The starting design was an 87-residue helical minibinder that laid its first and fourth helices, with a little help from the second, against a largely helical face of its target, a PadR N-terminal domain-containing transcription regulator from the TACK group.

Target sequence: MVEIVRSFLNTINTIIILWLLSVKPRHGYEIMKEIERLTGVSLNPGVVYPFLHRLEEEGFALSRRVKEKNKTRRCYFLTAEGKRLFNRLRSLFKKRLRVFAESLMYNSRSE

Starting binder sequence: MTKEELIDLQLLVEFAVLAFLADDKESVKFYTEGALKVAAKYGYQPELAKQIKDSYKAGDEKKFFKALYKLGYILDKDIEKAEAAEQ

Predicted complex (target, then binder):
Amino acid sequence: MVEIVRSFLNTINTIIILWLLSVKPRHGYEIMKEIERLTGVSLNPGVVYPFLHRLEEEGFALSRRVKEKNKTRRCYFLTAEGKRLFNRLRSLFKKRLRVFAESLMYNSRSE
Amino acid sequence: MTKEELIDLQLLVEFAVLAFLADDKESVKFYTEGALKVAAKYGYQPELAKQIKDSYKAGDEKKFFKALYKLGYILDKDIEKAEAAEQ
């Protein structure tokens, strides 16, 4: 039970990561900071960075090393295929949320 | 399949895709098994469903992901067709 809930929350976090990358290129650190700001939950770097690497390996993201003063940081952005994946997910959620809202209104009227 | 049934199936498929990309093996199993049950119930894309099932059992991750992702793509197009027919 707890593991199923944890798996669902992890899936939601992957969607948030894709969304953040769809808005603009981001460093991994920025992604973790934004997720904490949006959800109130800090994600482990050991979760975020392997996912970003896998997105790159499968052709959904690219990365580039960028120098910022005395640091070199890796900046991630979506490929065309990554944007298509995110747009499918966004469309799917919009459609499902609409159906759910209609179901709640129907049940309220029928009871 | 109604549009709503296609959307439900697509949700399972796309969550399996995300779980695979996140290396979340338990979630991959959960969502893939759900997707295959729904696909079997409606006879939806039976050859592709067989490819997903067989590659998952064999541990062939490349074939598995390719087939799973393709099913998501086909579902997306079928949902678009269903939406167009409603207009």

All structures and outcomes here were computed, and none was tested experimentally.

Along helix 1, the binder's Ile7, Gln10, Leu11 and Glu14 gathered around target Leu92, while Leu21 rested against target Phe51, Arg54, Glu58 and Phe60. The binder's Asp8, Glu14 and Glu83 formed salt bridges with target Arg96, Arg88 and Lys95, respectively. Each mutant was built on the baseline, meaning the best design so far, and compared with it.

Ile7→Gln, Gly72→Phe and Asp76→Trp together gave a steep decline in predicted affinity. Ile7 had lain against target Leu92, Lys95 and Arg96, with positions 72 and 76 facing target Arg88. The mutant could not be placed reliably, so crowding by the two new rings is only a possible explanation.

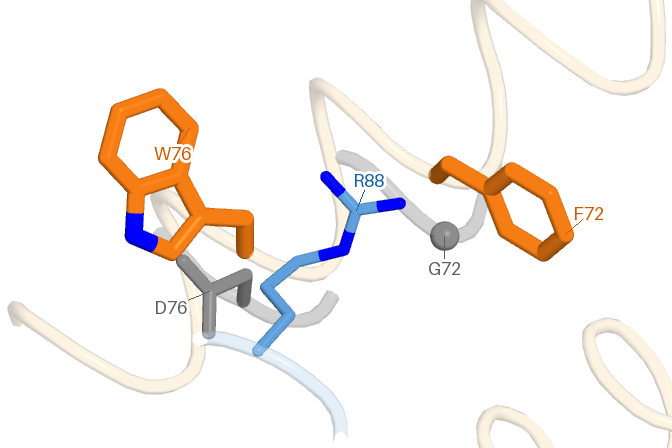
Gly72→Phe and Asp76→Trp overlaid on the earlier pose near target Arg88, with old side chains gray, new ones orange and target residues blue. Throughout, dashed lines are the polar contacts of just the one model drawn; the text goes by what most predictions agree on, which may be fewer bonds.

With Glu26→Lys and Tyr73→Asp, predicted affinity was raised. Lys26 removed a like-charge approach to target Glu3, and Asp73 formed a salt bridge with target Arg88 where tyrosine had made no lasting contact. Binder Leu11 also gained target Phe93. Either charge change could have helped, and both entered the baseline.

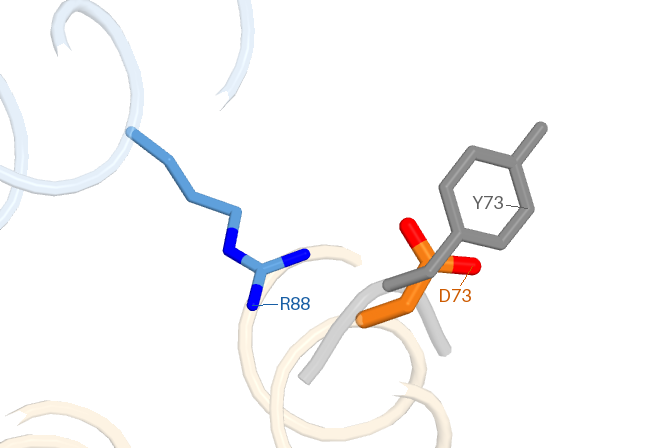
Tyr73→Asp beside target Arg88.

Carrying Asp73→Lys and Asp76→Gln, the mutant was modelled as a far inferior binder. Gln76 still leaned on target Arg88, but Lys73 lost the salt bridge and only grazed target Glu81 and Arg88. Helix 1 shed some packing too. A positive charge beside arginine was probably unwelcome.

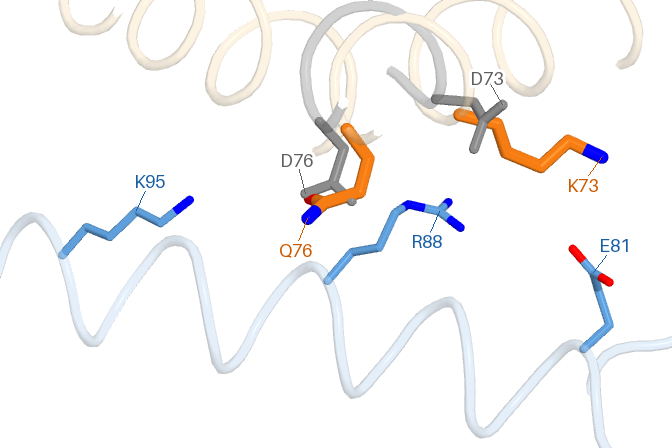
Asp73→Lys and Asp76→Gln with target Glu81, Arg88 and Lys95.

Substituting Leu11→Trp and Glu83→Tyr brought essentially no change in computed binding. Tryptophan met the same target residues as leucine: Leu92, Phe93 and Arg96. Tyr83 stayed against target Lys95 without the salt bridge, but binder Glu80 took up that pairing, perhaps compensating.

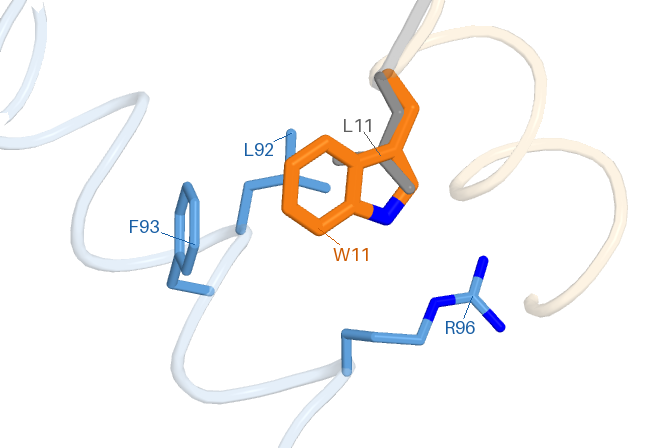
Leu11→Trp against target Leu92, Phe93 and Arg96.

On Gln10→Leu and Phe30→Tyr, predicted binding went down. Leu10 reached target Arg88 as well as Leu92, and Tyr30 remained on target Ile4. However, the binder's Glu14, Phe15 and Leu18 lost their packing with target Leu92, Phe8 and Thr11, respectively, suggesting that helix 1 sat less snugly.

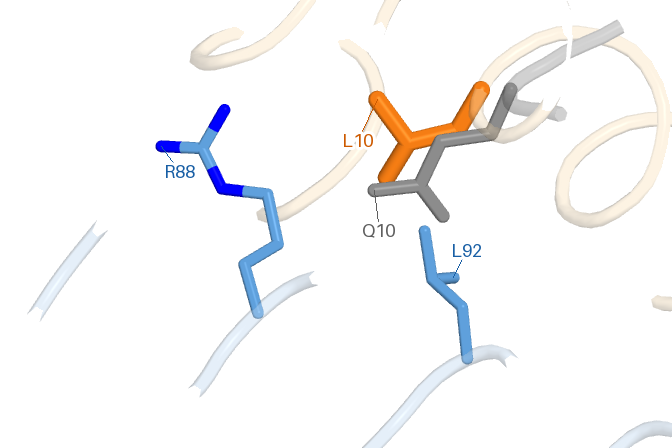
Gln10→Leu with target Arg88 and Leu92.

For Leu21→Arg, Asp23→Glu and Tyr31→Arg, the prediction was a large decline from the baseline. Asp23 had paired with target Arg54, and Tyr31 had contacted target Ser7 and the Phe8 backbone. No dependable pose emerged, though putting a charge into Leu21's partly aromatic site was a plausible cause.

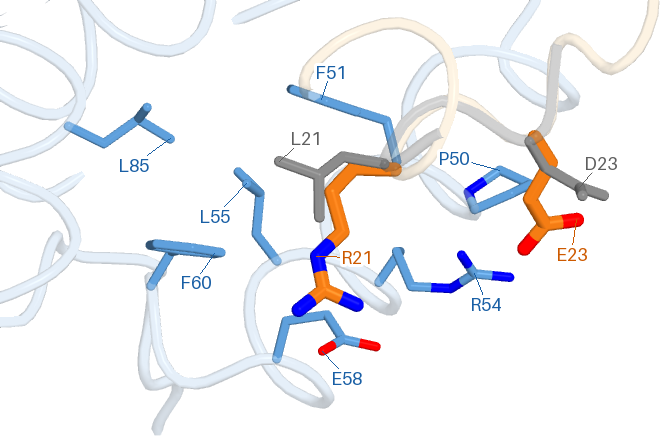
Leu21→Arg and Asp23→Glu superimposed on the earlier pose, near target Phe51, Arg54, Glu58 and Phe60.

Phe20→Arg, Leu21→Glu and Ala22→Met sharply lowered the expected affinity. The original residues had covered the patch around target Phe51 and Arg54, and the mutant's placement was again uncertain. Both charges had now fared badly at position 21, hinting at a need for a hydrophobic side chain, although neither was tried alone.

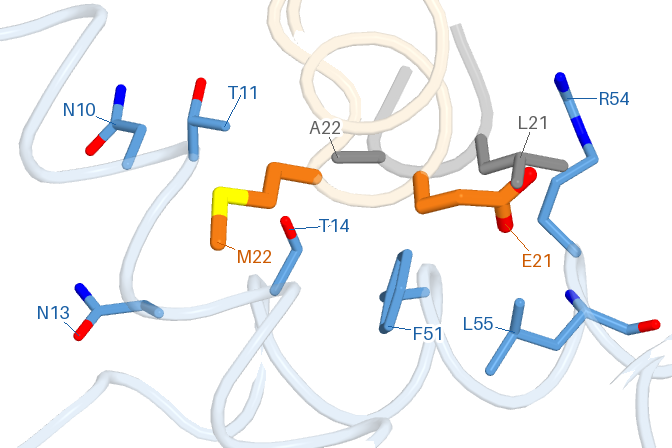
Leu21→Glu and Ala22→Met laid onto the earlier pose, near target Asn10, Thr14, Phe51 and Arg54.

With Gln10→Ala and Phe15→His installed, the binder was predicted to be superior. Alanine kept the contact with target Leu92, while histidine retained target Thr11 and Phe93 but gave up Phe8. Binder Tyr31 also lost its hydrogen bond to the Phe8 backbone. These contacts do not explain the gain, though alanine's preference for helices may have contributed. Both substitutions were carried forward.

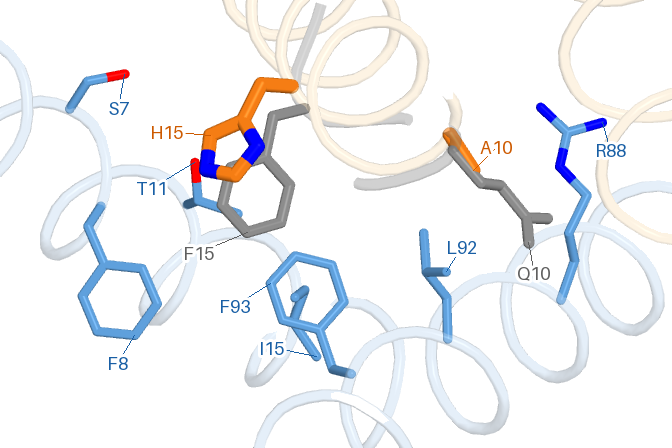
Gln10→Ala and Phe15→His among target Phe8, Thr11, Leu92 and Phe93.

The pair Ile7→Leu and Gly72→Asp led to a decline in modelled binding. Leu7 kept target Lys95 but lost Leu92. Asp72 made a salt bridge with target Arg88, which glycine had merely brushed, yet binder Glu14 lost its own bridge to that arginine and the Tyr69 backbone lost its hydrogen bond. The new carboxylate may have drawn Arg88 from better partners.

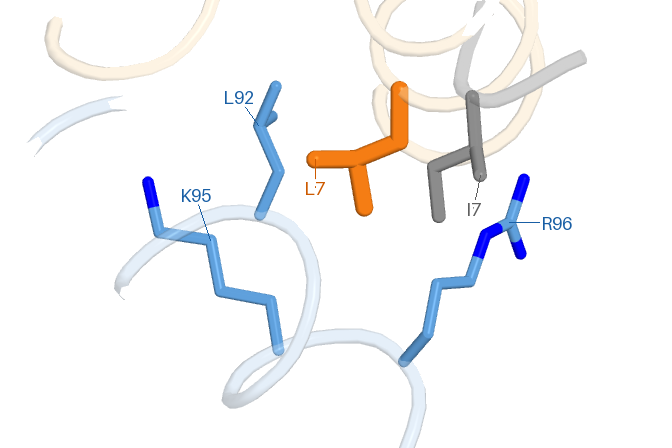
Ile7→Leu near target Leu92, Lys95 and Arg96.

After Phe20→Met and Tyr31→Arg, predicted binding stayed about level. Met20 gave up the ring's packing against target Arg54 but preserved the backbone hydrogen bond, and Arg31 hydrogen-bonded to target Ser7 as tyrosine had. This made Arg31 a less likely culprit in the earlier triple mutant.

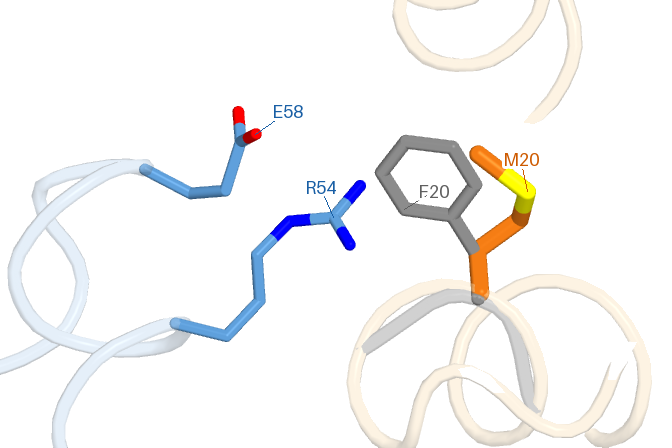
Phe20→Met beside target Arg54 and Glu58.

Leu11→Asp with Asp73→Ser produced a large fall in computed affinity. Asp11 traded packing against target Leu92, Phe93 and Arg96 for a salt bridge to Arg96, and Ser73 reduced the bridge with target Arg88 to a hydrogen bond. The new ion pair apparently could not repay those losses.

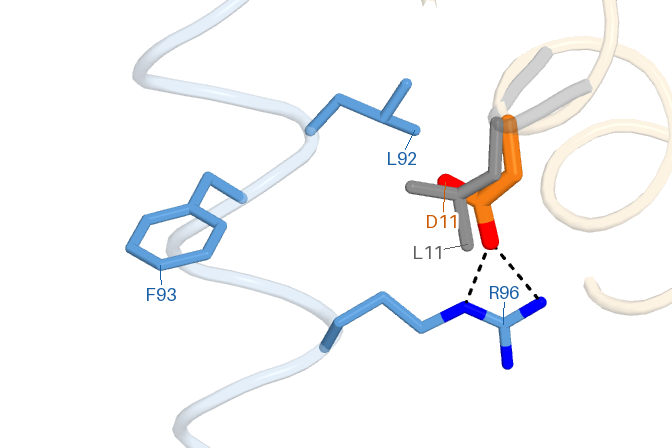
Leu11→Asp with target Leu92, Phe93 and Arg96.

Phe30→Leu and Asp76→Met neither raised nor lowered predicted affinity appreciably. Phe30 had no persistent contact in this baseline, and leucine only skimmed target Ile4 and Ser7. Met76 extended from target Arg88 to Leu92, without evident net benefit, and the pair was not kept.

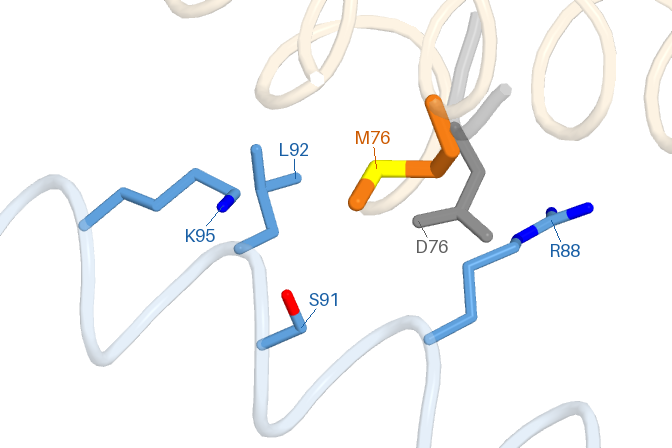
Asp76→Met near target Arg88, Ser91, Leu92 and Lys95.

Bearing Phe30→Lys and Tyr31→Leu, the mutant was modelled as a roughly equivalent binder. Neither new side chain engaged the target consistently, and the hydrogen bond from position 31 to target Ser7 disappeared. This part of helix 2 seemed to contribute little.

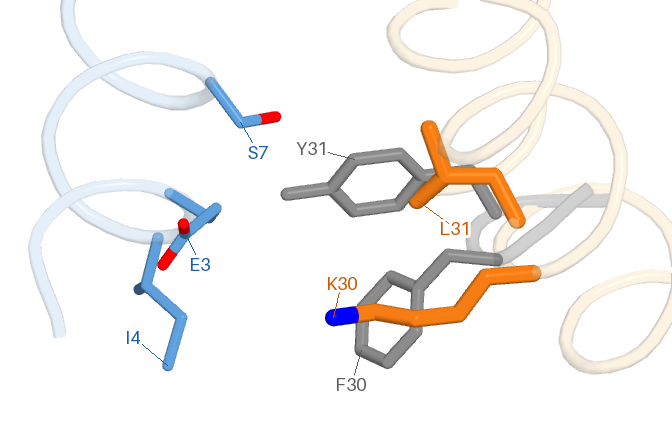
Phe30→Lys and Tyr31→Leu with target Glu3, Ile4 and Ser7.

Introducing Glu4→Val, Asp76→Met and Lys77→Glu brought an improvement in predicted binding. Val4 found a hydrophobic partner in target Val99, where glutamate had had none, and Met76 again spanned target Arg88 and Leu92. Glu77, like the lysine, made no stable contact, but binder Asp73 gained a bridge to target Arg84, while His15 lost target Phe93. Since Met76 had shown no benefit in its earlier pairing, the other substitutions may have mattered more. All three joined the baseline.

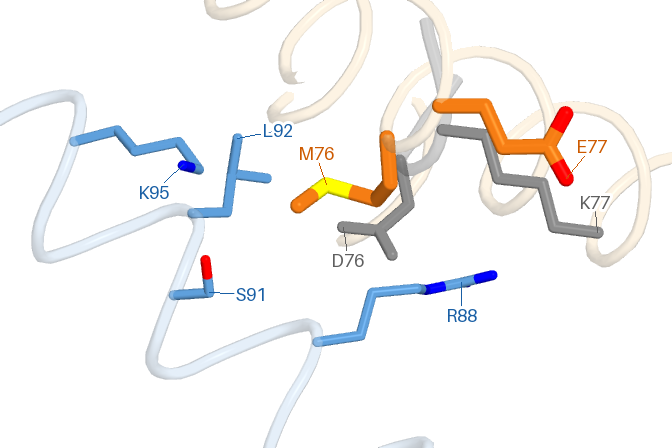
Asp76→Met and Lys77→Glu with target Arg88, Ser91, Leu92 and Lys95.

With Glu14→Leu, Ala22→Phe and Ile79→Val, expected binding went down steeply. Leu14 lost the salt bridge to target Arg88 and the packing on Leu92. Phe22 pressed against target Asn10, Val47 and Phe51, where alanine had scarcely reached the surface, and Val79 stayed on target Lys95. Binder Ile7 and Leu18 lost contacts too, so the missing charge or the added bulk may have unsettled helix 1.

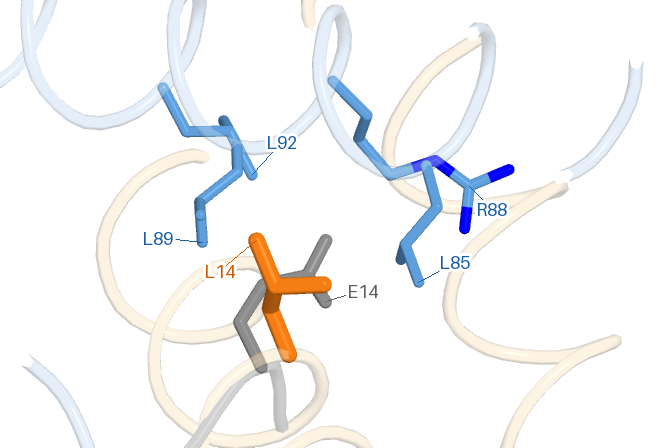
Glu14→Leu among target Leu85, Arg88, Leu89 and Leu92.

Leu11→Ala and Phe20→Tyr showed no real departure from the baseline in predicted affinity. Ala11 kept target Arg96 but relinquished Leu92 and Phe93. Tyr20 added packing on target Arg54 and Glu58 and a hydrogen bond to the latter, possibly offsetting that loss.

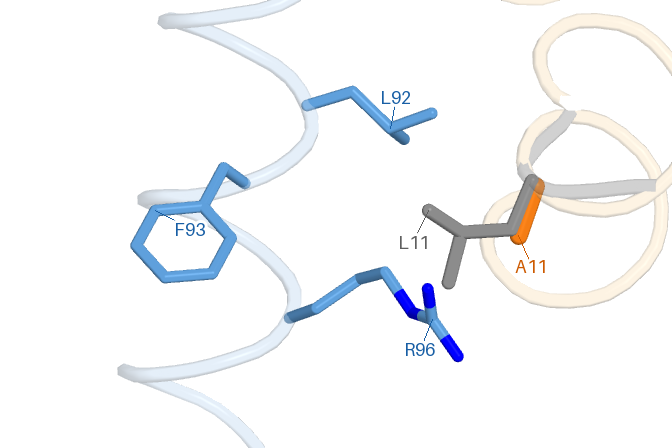
Leu11→Ala facing target Leu92, Phe93 and Arg96.

Val17→Ala and Asp73→Asn greatly lowered the computed affinity. Val17 had only lightly touched target Leu85 and Arg88, and alanine made no steady contact. Asn73 replaced the bridges to target Arg84 and Arg88 with a hydrogen bond to Arg88, and binder Ile7 lost packing. Asparagine is close to aspartate in size, which points toward the lost charge, though Ala17 cannot be excluded.

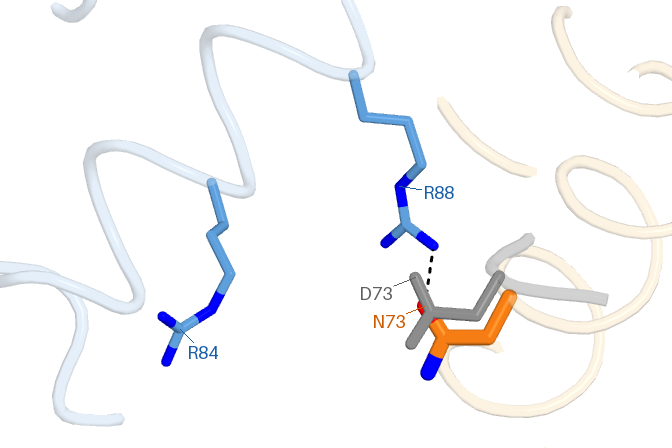
Asp73→Asn beside target Arg84 and Arg88.

The best design therefore carried Glu4→Val, Gln10→Ala, Phe15→His, Glu26→Lys, Tyr73→Asp, Asp76→Met and Lys77→Glu. It was predicted to bind far better than the start, with a confidently modelled interface.

Final binder sequence: MTKVELIDLALLVEHAVLAFLADDKKSVKFYTEGALKVAAKYGYQPELAKQIKDSYKAGDEKKFFKALYKLGDILMEDIEKAEAAEQ

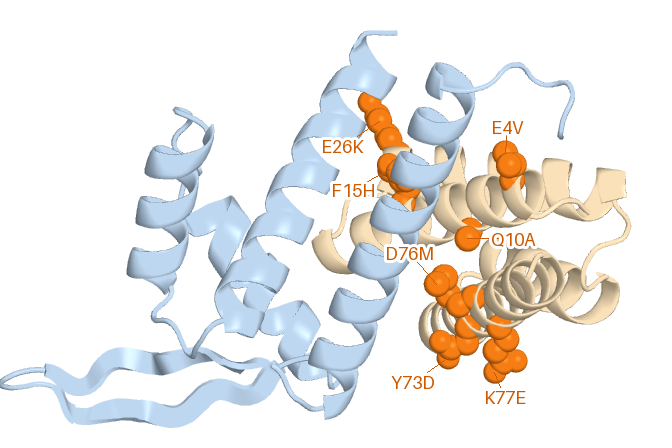
The final complex, with the target pale blue, the binder pale orange and side chains that differ from the start as orange spheres.

Overall, the predictions favored a hydrophobic stripe on the binder flanked by well-placed acids. Val4, Ile7, Leu11, Leu18 and Met76 covered the target's Leu89, Leu92, Phe93 and Val99, while Leu21 occupied the site by target Phe51 and Phe60. Carboxylates were preferred at binder positions 14 and 73, facing target Arg88 and, for Asp73, Arg84 as well. Every mutant that removed Asp73 fared far worse, whereas positions 30 and 31 accepted quite different side chains.

The predictions argued against charge at binder positions 11 and 21, large rings at 22, 72 and 76, and an extra acid at 72 competing for target Arg88. Each of these preferences remains an inference, because every substitution was made alongside others.